How mutations in an antibody Fv change its predicted binding to UPF0102 protein IPK71_26990

What is the target? It is UPF0102 protein IPK71_26990 from a Myxococcales bacterium, and the sequence shown may be one domain of it. The binder is an antibody Fv, made of a VH and a VL chain. Every structure and every binding outcome described here is computed, not measured in a laboratory, so whether any of these designs really binds is unknown.

Target sequence: MRRRPALGRVAEEAACDYLVARGFSILARNLRLGPLELDIVARDGTGTLAIVEVRSRKKGALVGALASVGPTKRARLLSAARRLLVEAPFSLEGITRVRIDVVVVHVDGASTAVEHFRGAITDDPEP

Starting design: VH: EVQLVESGGGLVQPGGSLRLSCAASEITLRNSGMRWVRQAPGKGLEWVSDIYIVTIKFYADSVKGRFSISRDNSKNTMYLQMSDLRAEDTAVYYCARILYRNHKLKDVWGQGTTVTVSS VL: DIQMTQSPASLSASVGDRVTISCQASQDIGLNLNWYQHKPGRAPKLLIFDASRLQTGVPSRFSGSGSGTHFTLTISSLQPEDIATYYCLQESGREITFGGGTKVEIK

Modelled complex:
């Protein structure tokens, strides 16, 4: 069982609260698919399955938001997305799109601010 | 016994088109991934395309823009529409199902269909 | 994209010999590597998935190991029915790629 540092747990909770407030249903958290793990899997009411990578940052660390997702992590998320679609422990009924998002939680003392980058991790989407 | 059966192979001229089918029996394709792999004469195996659910598709660079994968779950069938065919597309084409159950990969392959593109 | 280099290209061994085949990935693919057996005129057959997990119905003389960039398939005691070409497959990249294959023959 992976243990999450306290900052990472705070960020994941903030991300889930943000997503629920925006109409997503959380389907899984810290989902293990063989050797792969996903932070949050959620769906909206339009048929989108969102795989959400959660990152935490100190206030003002803009460069670290999307640029910190390197080729290895991008490949792992793509592999996990494909694996999810054939191993999901929940129903995929009504799902027509899959998207990999990044949620960055900015921590400044006792406060958090959430940025949501929809579709931030793609490898040349196919029509 | 679950089987995948490819069909639609044949001889075609360069620039021509062909539609391959991969029919499954005794299983539903819903929630399965499906894959096309080919082998040219004297060459190794080469991945061509994947489809997950109805709308999530991936293609090898060598076939992008020319091949289109699709599926019809009501007919329990996957398709590969091939257009602008070239001599290098000559191969045996295999279809495969990708599915995990009880954390085990349930890998199923067809026996292949031959596409020949005469130059 | 991710290149897979497989070695050797071919080998000959006697029945009962230990055979080792290797694959090298051009970047870290974690455990996202499968091994396939392919015999002429037959469909490919999955042997190993997730680098080291033996597929149901595959004899225990087959094993897989490795992670990251270097992987091996081992046949602990080669049998006549193991004559085939063996391929590794990675599924971490946008393109899914096979190694070049290793043809295994009996002396």
């Amino acid at each position: 069982m992976r243990r999450r540092p306290a900052l990472g747990r705070v960020a994941e909770e903030a991300a889930c609260d943000y997503l629920v407030a925006r109409g997503f249903s959380i389907l899984a958290r810290n989902l293990r698919l063989g050797p792969l793990e996903l932070d949050i899997v959620a769906r909206d009411g339009t048929g989108t399955l969102a795989i959400v990578e959660v990152r935490s940052r100190k206030k003002g660390a803009l460069v670290g938001a999307l640029a910190s997702v390197g080729p290895t992590k991008r490949a792992r998320l793509l592999s996990a997305a494909r694996r999810l679609l054939v191993e999901a422990p929940f129903s995929l009924e009504g799902i027509t799109r899959v998207r990999i998002d990044v949620v960055v939680v900015h921590v400044d003392g006792a406060s958090t601010a959430v940025e949501h980058f929809r579709g931030a991790i793609t490898d040349d989407p196919e029509p | 016994e679950v089987q995948l059966v490819e069909s639609g192979g044949g001889l075609v001229q360069p620039g021509g088109s062909l539609r391959l089918s991969c029919a499954a029996s005794e299983i539903t394709l819903r929630n399965s991934g499906m894959r096309w792999v080919r082998q040219a004469p004297g060459k190794g195996l080469e991945w061509v395309s994947d489809i997950y659910i109805v709308t999530i598709k991936f293609y090898a660079d060598s076939v992008k823009g020319r091949f289109s994968i699709s599926r019809d779950n009501s007919k329990n069938t996957m398709y590969l529409q091939m257009s602008d065919l070239r001599a290098e597309d000559t191969a045996v084409y295999y279809c495969a199902r990708i599915l995990y159950r009880n954390h085990k990969l349930k890998d199923v392959w067809g026996q292949g269909t031959t596409v020949t593109v005469s130059s | 994209d991710i290149q897979m280099t497989q070695s050797p290209a071919s080998l000959s061994a006697s029945v009962g010999d230990r055979v080792t085949i290797s694959c090298q990935a051009s970047q870290d693919i974690g455990l996202n590597l499968n091994w396939y057996q392919h015999k002429p005129g037959r469909a490919p057959k999955l042997l190993i998935f997730d680098a080291s997990r033996l597929q149901t119905g595959v004899p225990s003389r087959f094993s897989g190991s490795g992670s990251g960039t270097h992987f091996t398939l081992t046949i602990s005691s080669l049998q006549p029915e193991d004559i085939a070409t063996y391929y590794c497959l990675q599924e971490s990249g946008r393109e899914i790629t096979f190694g070049g294959g290793t043809k295994v023959e009996i002396k």

Where does the binder sit? Residues are numbered sequentially along each chain. The site centers on a target helix running roughly from T72 to E87, which mixes arginines (R76, R82, R83) with greasy residues (L78, L85, V86). Around it lie a loop and strand from S91 to V98, the segment G34 to L36, and an acidic tail near D123. In the starting model, VH Y52, I53, I56 and Y100 supply much of the packing, VH H103 hydrogen-bonds to the target's E87, and VL D50 forms a salt bridge with the target's R83. This design is the first baseline. A mutation is carried forward only when its trial replaces the baseline.

Explain what VH I53->L does to the binding of the binder. It is predicted to leave binding about unchanged, so the baseline stays. I53, in CDR-H2, packs on the target's I95 and T96. L53 keeps I95 and reaches L85 and L92 instead of T96. Leucine and isoleucine are similar in size and both greasy, which probably explains why the swap is tolerated.

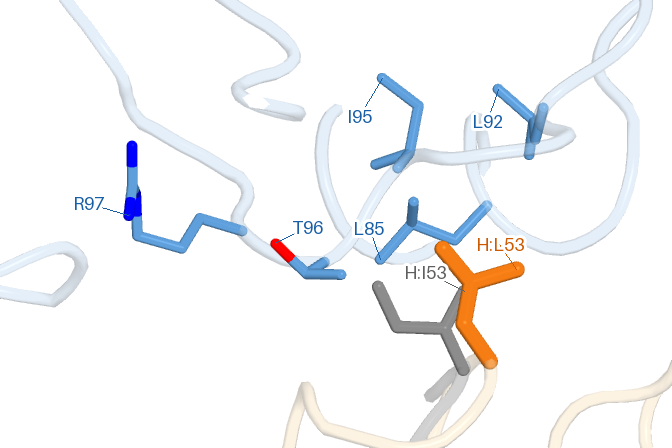
Close-up of VH I53->L with target residues L85, L92, I95, T96 and R97; the old side chain is gray, the new one orange and the target's residues blue. Only one of the repeated predictions is pictured each time, with dashes for its possible hydrogen bonds; the discussion ignores those that don't recur across predictions.

Would VH I56->G, VL L31->F and VL R94->K together disrupt binding to the target? Yes, the prediction is that binding is severely disrupted, and the baseline stays. Before the change, VH I56 packs on the target's L85, R97 and V98, VL L31 packs on P35, and VL R94 hydrogen-bonds to the backbone of D123. The model gives no reliable placement for the triple mutant, so its new contacts cannot be read. Glycine has no side chain to fill the place of I56, which may contribute, but the three mutations are not separated.

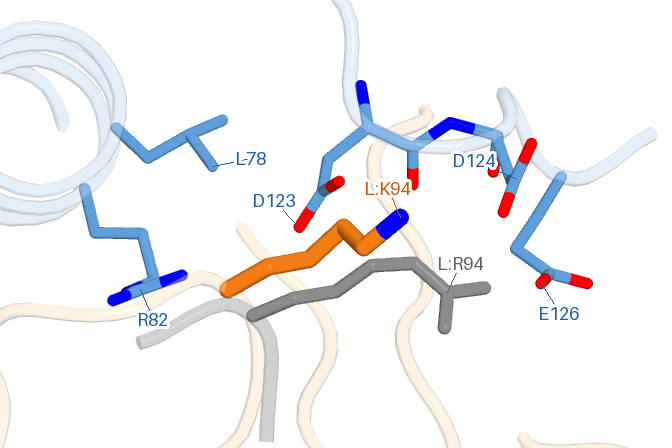
Close-up of VL R94->K, laid onto the earlier design's pose, with target residues L78, R82, D123, D124 and E126.

Evaluate how VH I53->G with VL S92->F affects this binder compared with the baseline. It is expected to underperform by a wide margin, and the baseline stays. VL F92, in CDR-L3, gains packing on the target's A75 and R76, where S92 has only slight contact. VH G53 loses the contacts with I95 and T96, while VH I56 loses R97 and VH F58 loses R82. Removing a greasy side chain at VH 53 probably costs more than the new aromatic ring returns, though this trial alone cannot prove it.

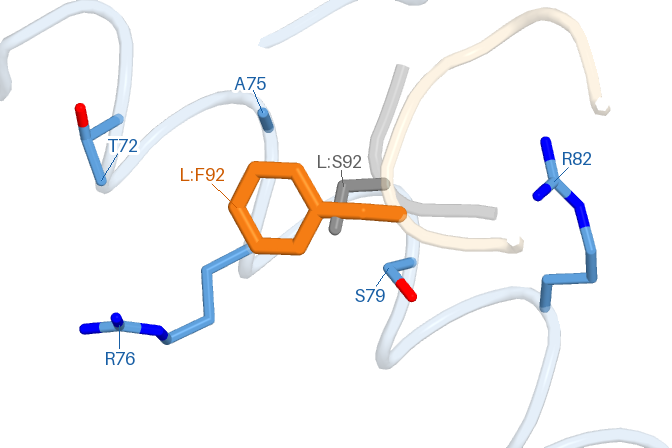
Close-up of VL S92->F with target residues T72, A75, R76, S79 and R82.

Is binding to the target enhanced by the VL N32->L variant? Yes, it is predicted to be enhanced, and L32 joins the baseline. N32, in CDR-L1, hydrogen-bonds to the target's S79. L32 gives that up and packs on P35 and L36, while VH I56 loses its contact with R97. The likely reason is that a greasy side chain suits the nonpolar P35 and L36 better than a polar one does. This is a single mutation, so the predicted gain belongs to it.

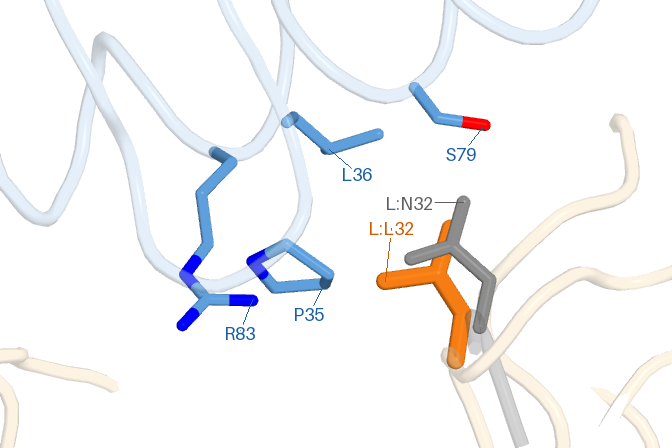
Close-up of VL N32->L with target residues P35, L36, S79 and R83.

Does the VH Y100->H variant bind the target less well than the baseline? Yes, it is predicted to bind less well, and the baseline stays. Y100, in CDR-H3, packs on the target's R83, V86 and E87, and its backbone pairs with that of V86. H100 keeps only the packing on E87. VH I56 regains R97, but VH R101 now lies close to R83, which carries the same charge. The smaller histidine ring probably covers this patch less completely than tyrosine.

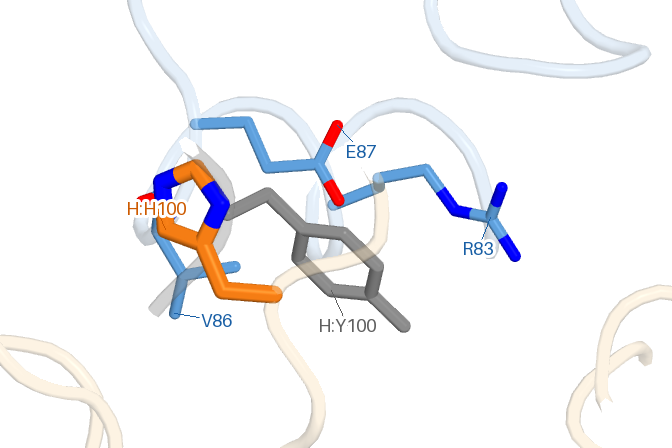
Close-up of VH Y100->H with target residues R83, V86 and E87.

What is VH S32->A, combined with VL S92->F, likely to do to binding? Likely enhance it, and both mutations enter the baseline. VH position 32, in CDR-H1, makes only marginal contact with the target's V86 before and after. VL S92 hydrogen-bonds through its backbone to S79, and F92 replaces this with packing on A75 and R76, while VH F58 loses R82. The aromatic ring probably helps by covering more of the helix. F92 shows the larger contact change, but the pair is not separated.

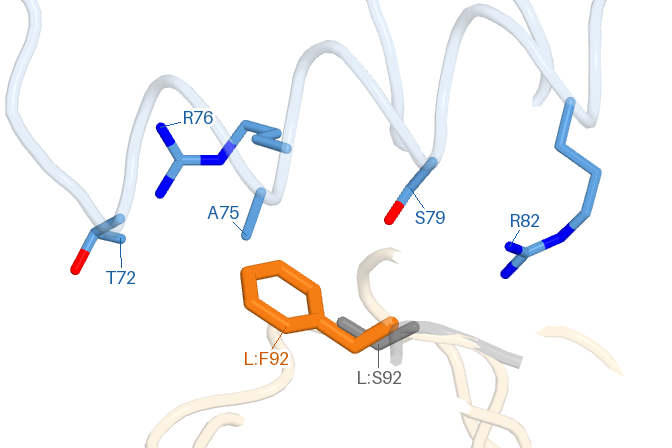
Close-up of VL S92->F with target residues T72, A75, R76, S79 and R82.

Explain what VH G33->V and VH H103->R together do to the binding of the binder. They are predicted to impair it severely, and the baseline stays. V33, in CDR-H1, gains packing on the target's V86, and VH F58 touches R82 and D123. Against that, R103 loses the hydrogen bond that H103 makes to E87, and VH Y100 loses its backbone pairing with V86. Valine's added bulk may disturb the neighboring loop, but the contacts do not fully explain so large a drop or say which mutation causes it.

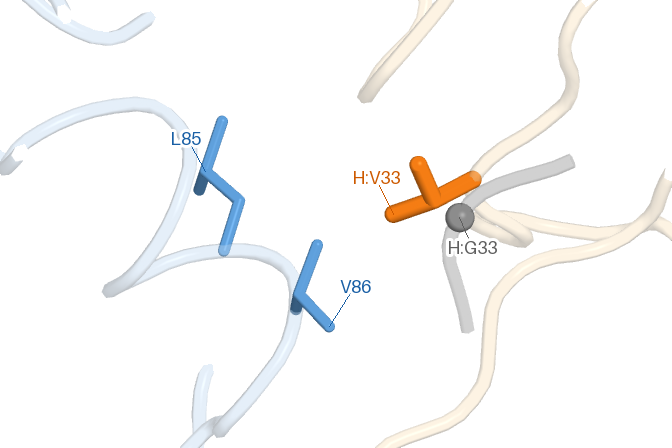
Close-up of VH G33->V with target residues L85 and V86.

Would VH Y52->S, VL L31->S and VL L32->P together disrupt binding to the target? Yes, the prediction is a severe disruption, and the baseline stays. Y52, in CDR-H2, packs on the target's R82, L85 and V86, while VL L31 and L32 cover P35, with L32 also on L36. The variant's placement is too uncertain to read new contacts from. Two serines are smaller and more polar than the side chains they replace, so lost greasy packing is a plausible cause, but the three mutations cannot be told apart.

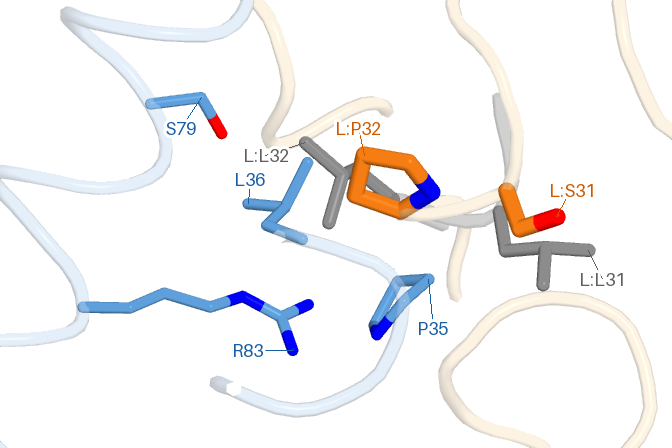
Close-up of VL L32->P and VL L31->S with target residues P35, L36, S79 and R83.

Evaluate how VH N31->R, VH I56->F and VH L105->P together affect this binder compared with the baseline. The variant is predicted to outperform it, and all three mutations enter the baseline. R31, in CDR-H1, forms a salt bridge with the target's E93 and packs on L92, where N31 has only slight contact with L85. F56 keeps L85 and adds A81, V98 and D123. Position 105 has no lasting target contact either way. VH F58 regains R82 and adds L78, while VL L32 loses P35. Opposite charge at R31 and a larger greasy surface at F56 probably both help, but their shares are unknown.

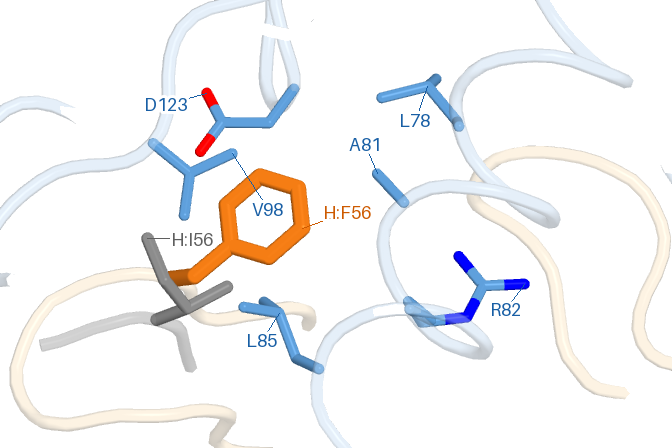
Close-up of VH I56->F with target residues L78, A81, R82, L85, V98 and D123.

Is binding to the target enhanced by the VH Y52->I variant? No, it is predicted to be diminished, and the baseline stays. I52 still packs on the target's L85 and V86 but no longer on R82. VH D50 gains a salt bridge with R82, yet VH R35, of like charge, also comes near it, and several VL CDR-L3 contacts shift or disappear. Isoleucine is greasy but smaller than tyrosine and not aromatic, which probably leaves R82 less well covered.

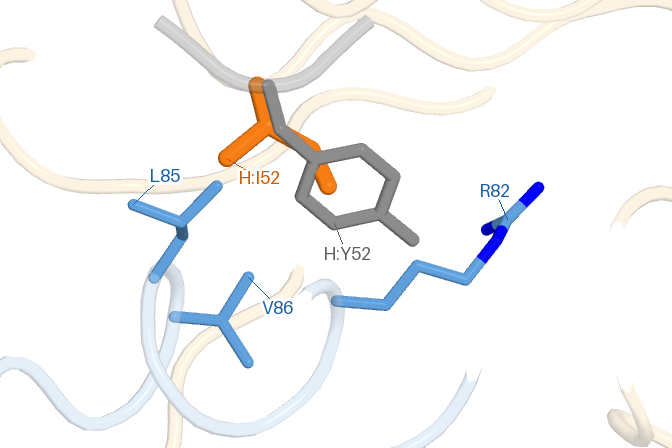
Close-up of VH Y52->I with target residues R82, L85 and V86.

Does the VL G93->F variant bind the target less well than the baseline? No, it is predicted to bind about as well, and the baseline stays. G93, in CDR-L3, uses its backbone to hydrogen-bond with the target's A75, S79 and R82. F93 keeps only the bond to R82 and packs on A75. VL L32 regains P35, while VL E91 loses its backbone bond to S79. The new packing probably offsets the lost hydrogen bonds.

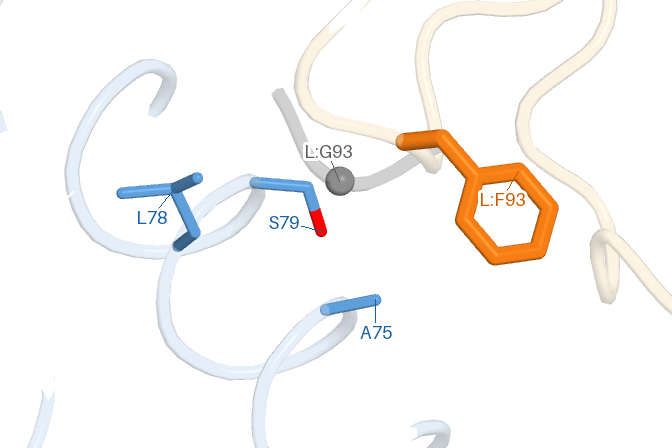
Close-up of VL G93->F with target residues A75, L78 and S79.

What are VH F58->R and VL D50->Y together likely to do to binding? Likely diminish it, and the baseline stays. F58, in CDR-H2, packs on the target's L78, R82 and D123, while R58 keeps only R82, whose charge it shares. VL D50, in CDR-L2, packs on P35 and bridges to R83; Y50 packs on G34 and P35 without that bridge, although VL E91 picks up a salt bridge with R83. Placing positive charge beside R82 and removing negative charge beside R83 both look unfavorable, but the trial does not divide the blame.

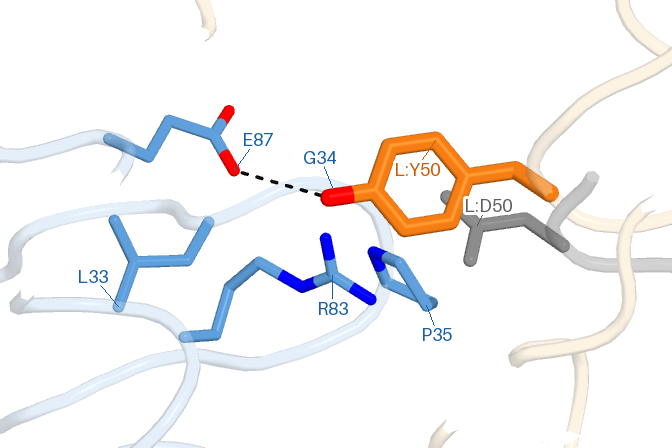
Close-up of VL D50->Y with target residues L33, G34, P35, R83 and E87.

Explain what VH R30->S, VH I53->G and VL R94->L together do to the binding of the binder. They are predicted to impair it, and the baseline stays. S30 loses the salt bridge that R30 makes with the target's E93, G53 loses packing on T96, R97 and V98, and L94 keeps L78 but loses P125. VL G93 also loses its backbone pairing with A75. The bare glycine at position 53 is a likely contributor, though not an isolated one.

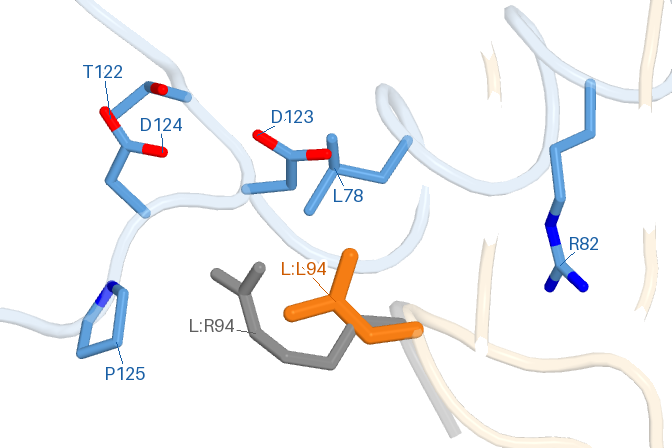
Close-up of VL R94->L with target residues L78, R82, T122, D123, D124 and P125.

Would VH R30->S, VH A32->S and VL I96->L together disrupt binding to the target? No, binding is predicted to be about the same, and the baseline stays. S30 again loses the salt bridge with the target's E93. VH position 32 and VL position 96 make only slight contact, with V86 and R82 respectively, before and after. VL R94 loses P125. VH R31 also bridges to E93 in the baseline, which may be why losing R30 is tolerated here.

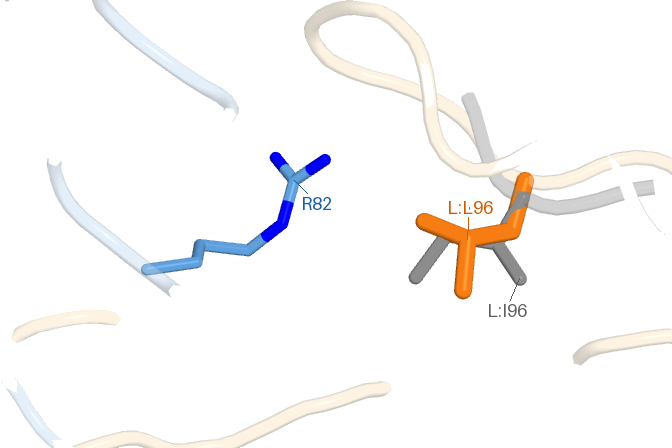
Close-up of VL I96->L with target residue R82.

Which design is the overall best? It is the one that emerges from the trial of VH N31->R, I56->F and L105->P, which also carries VH S32->A, VL N32->L and VL S92->F. It is predicted to bind far better than the starting design, and its modelled interface is confident.

Final design: VH: EVQLVESGGGLVQPGGSLRLSCAASEITLRRAGMRWVRQAPGKGLEWVSDIYIVTFKFYADSVKGRFSISRDNSKNTMYLQMSDLRAEDTAVYYCARILYRNHKPKDVWGQGTTVTVSS VL: DIQMTQSPASLSASVGDRVTISCQASQDIGLLLNWYQHKPGRAPKLLIFDASRLQTGVPSRFSGSGSGTHFTLTISSLQPEDIATYYCLQEFGREITFGGGTKVEIK

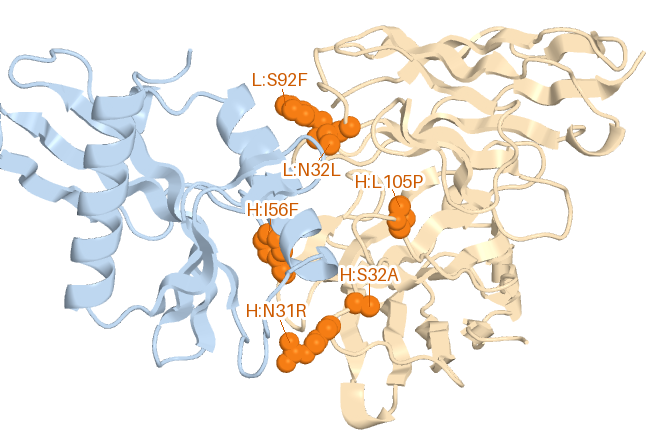
The whole final complex, with the target pale blue, the binder pale orange and the side chains that differ from the start shown as orange spheres.

What does this target want from a binder? The predictions favor broad greasy and aromatic cover over the helix, with charges matched around it. At VH 52 and VH 100 they favor tyrosine: isoleucine and histidine, each tried alone, are predicted to weaken binding. VH 53 wants a branched greasy side chain, since leucine is predicted to do as well as isoleucine, while glycine appears only in losing combinations. VH 56 seems to want a large greasy residue, with phenylalanine in a winning combination and glycine in a losing one.

On the VL side, leucine at 32 is the clearest predicted gain, because it was tried alone beside P35 and L36. Phenylalanine at 92 looks useful against A75 and R76, though its one predicted gain comes alongside VH S32->A, so the credit is shared. Position 93 is predicted to tolerate either glycine or phenylalanine.

Where does charge matter? The target's R82 and R83 argue against added positive charge nearby and for keeping VL D50, while E93 suits an arginine at VH 31. These charge lessons rest on combined mutations and stay tentative. The predictions also advise caution with VH G33->V and H103->R, and with replacing VL L31 or R94, since those changes appear only in losing combinations.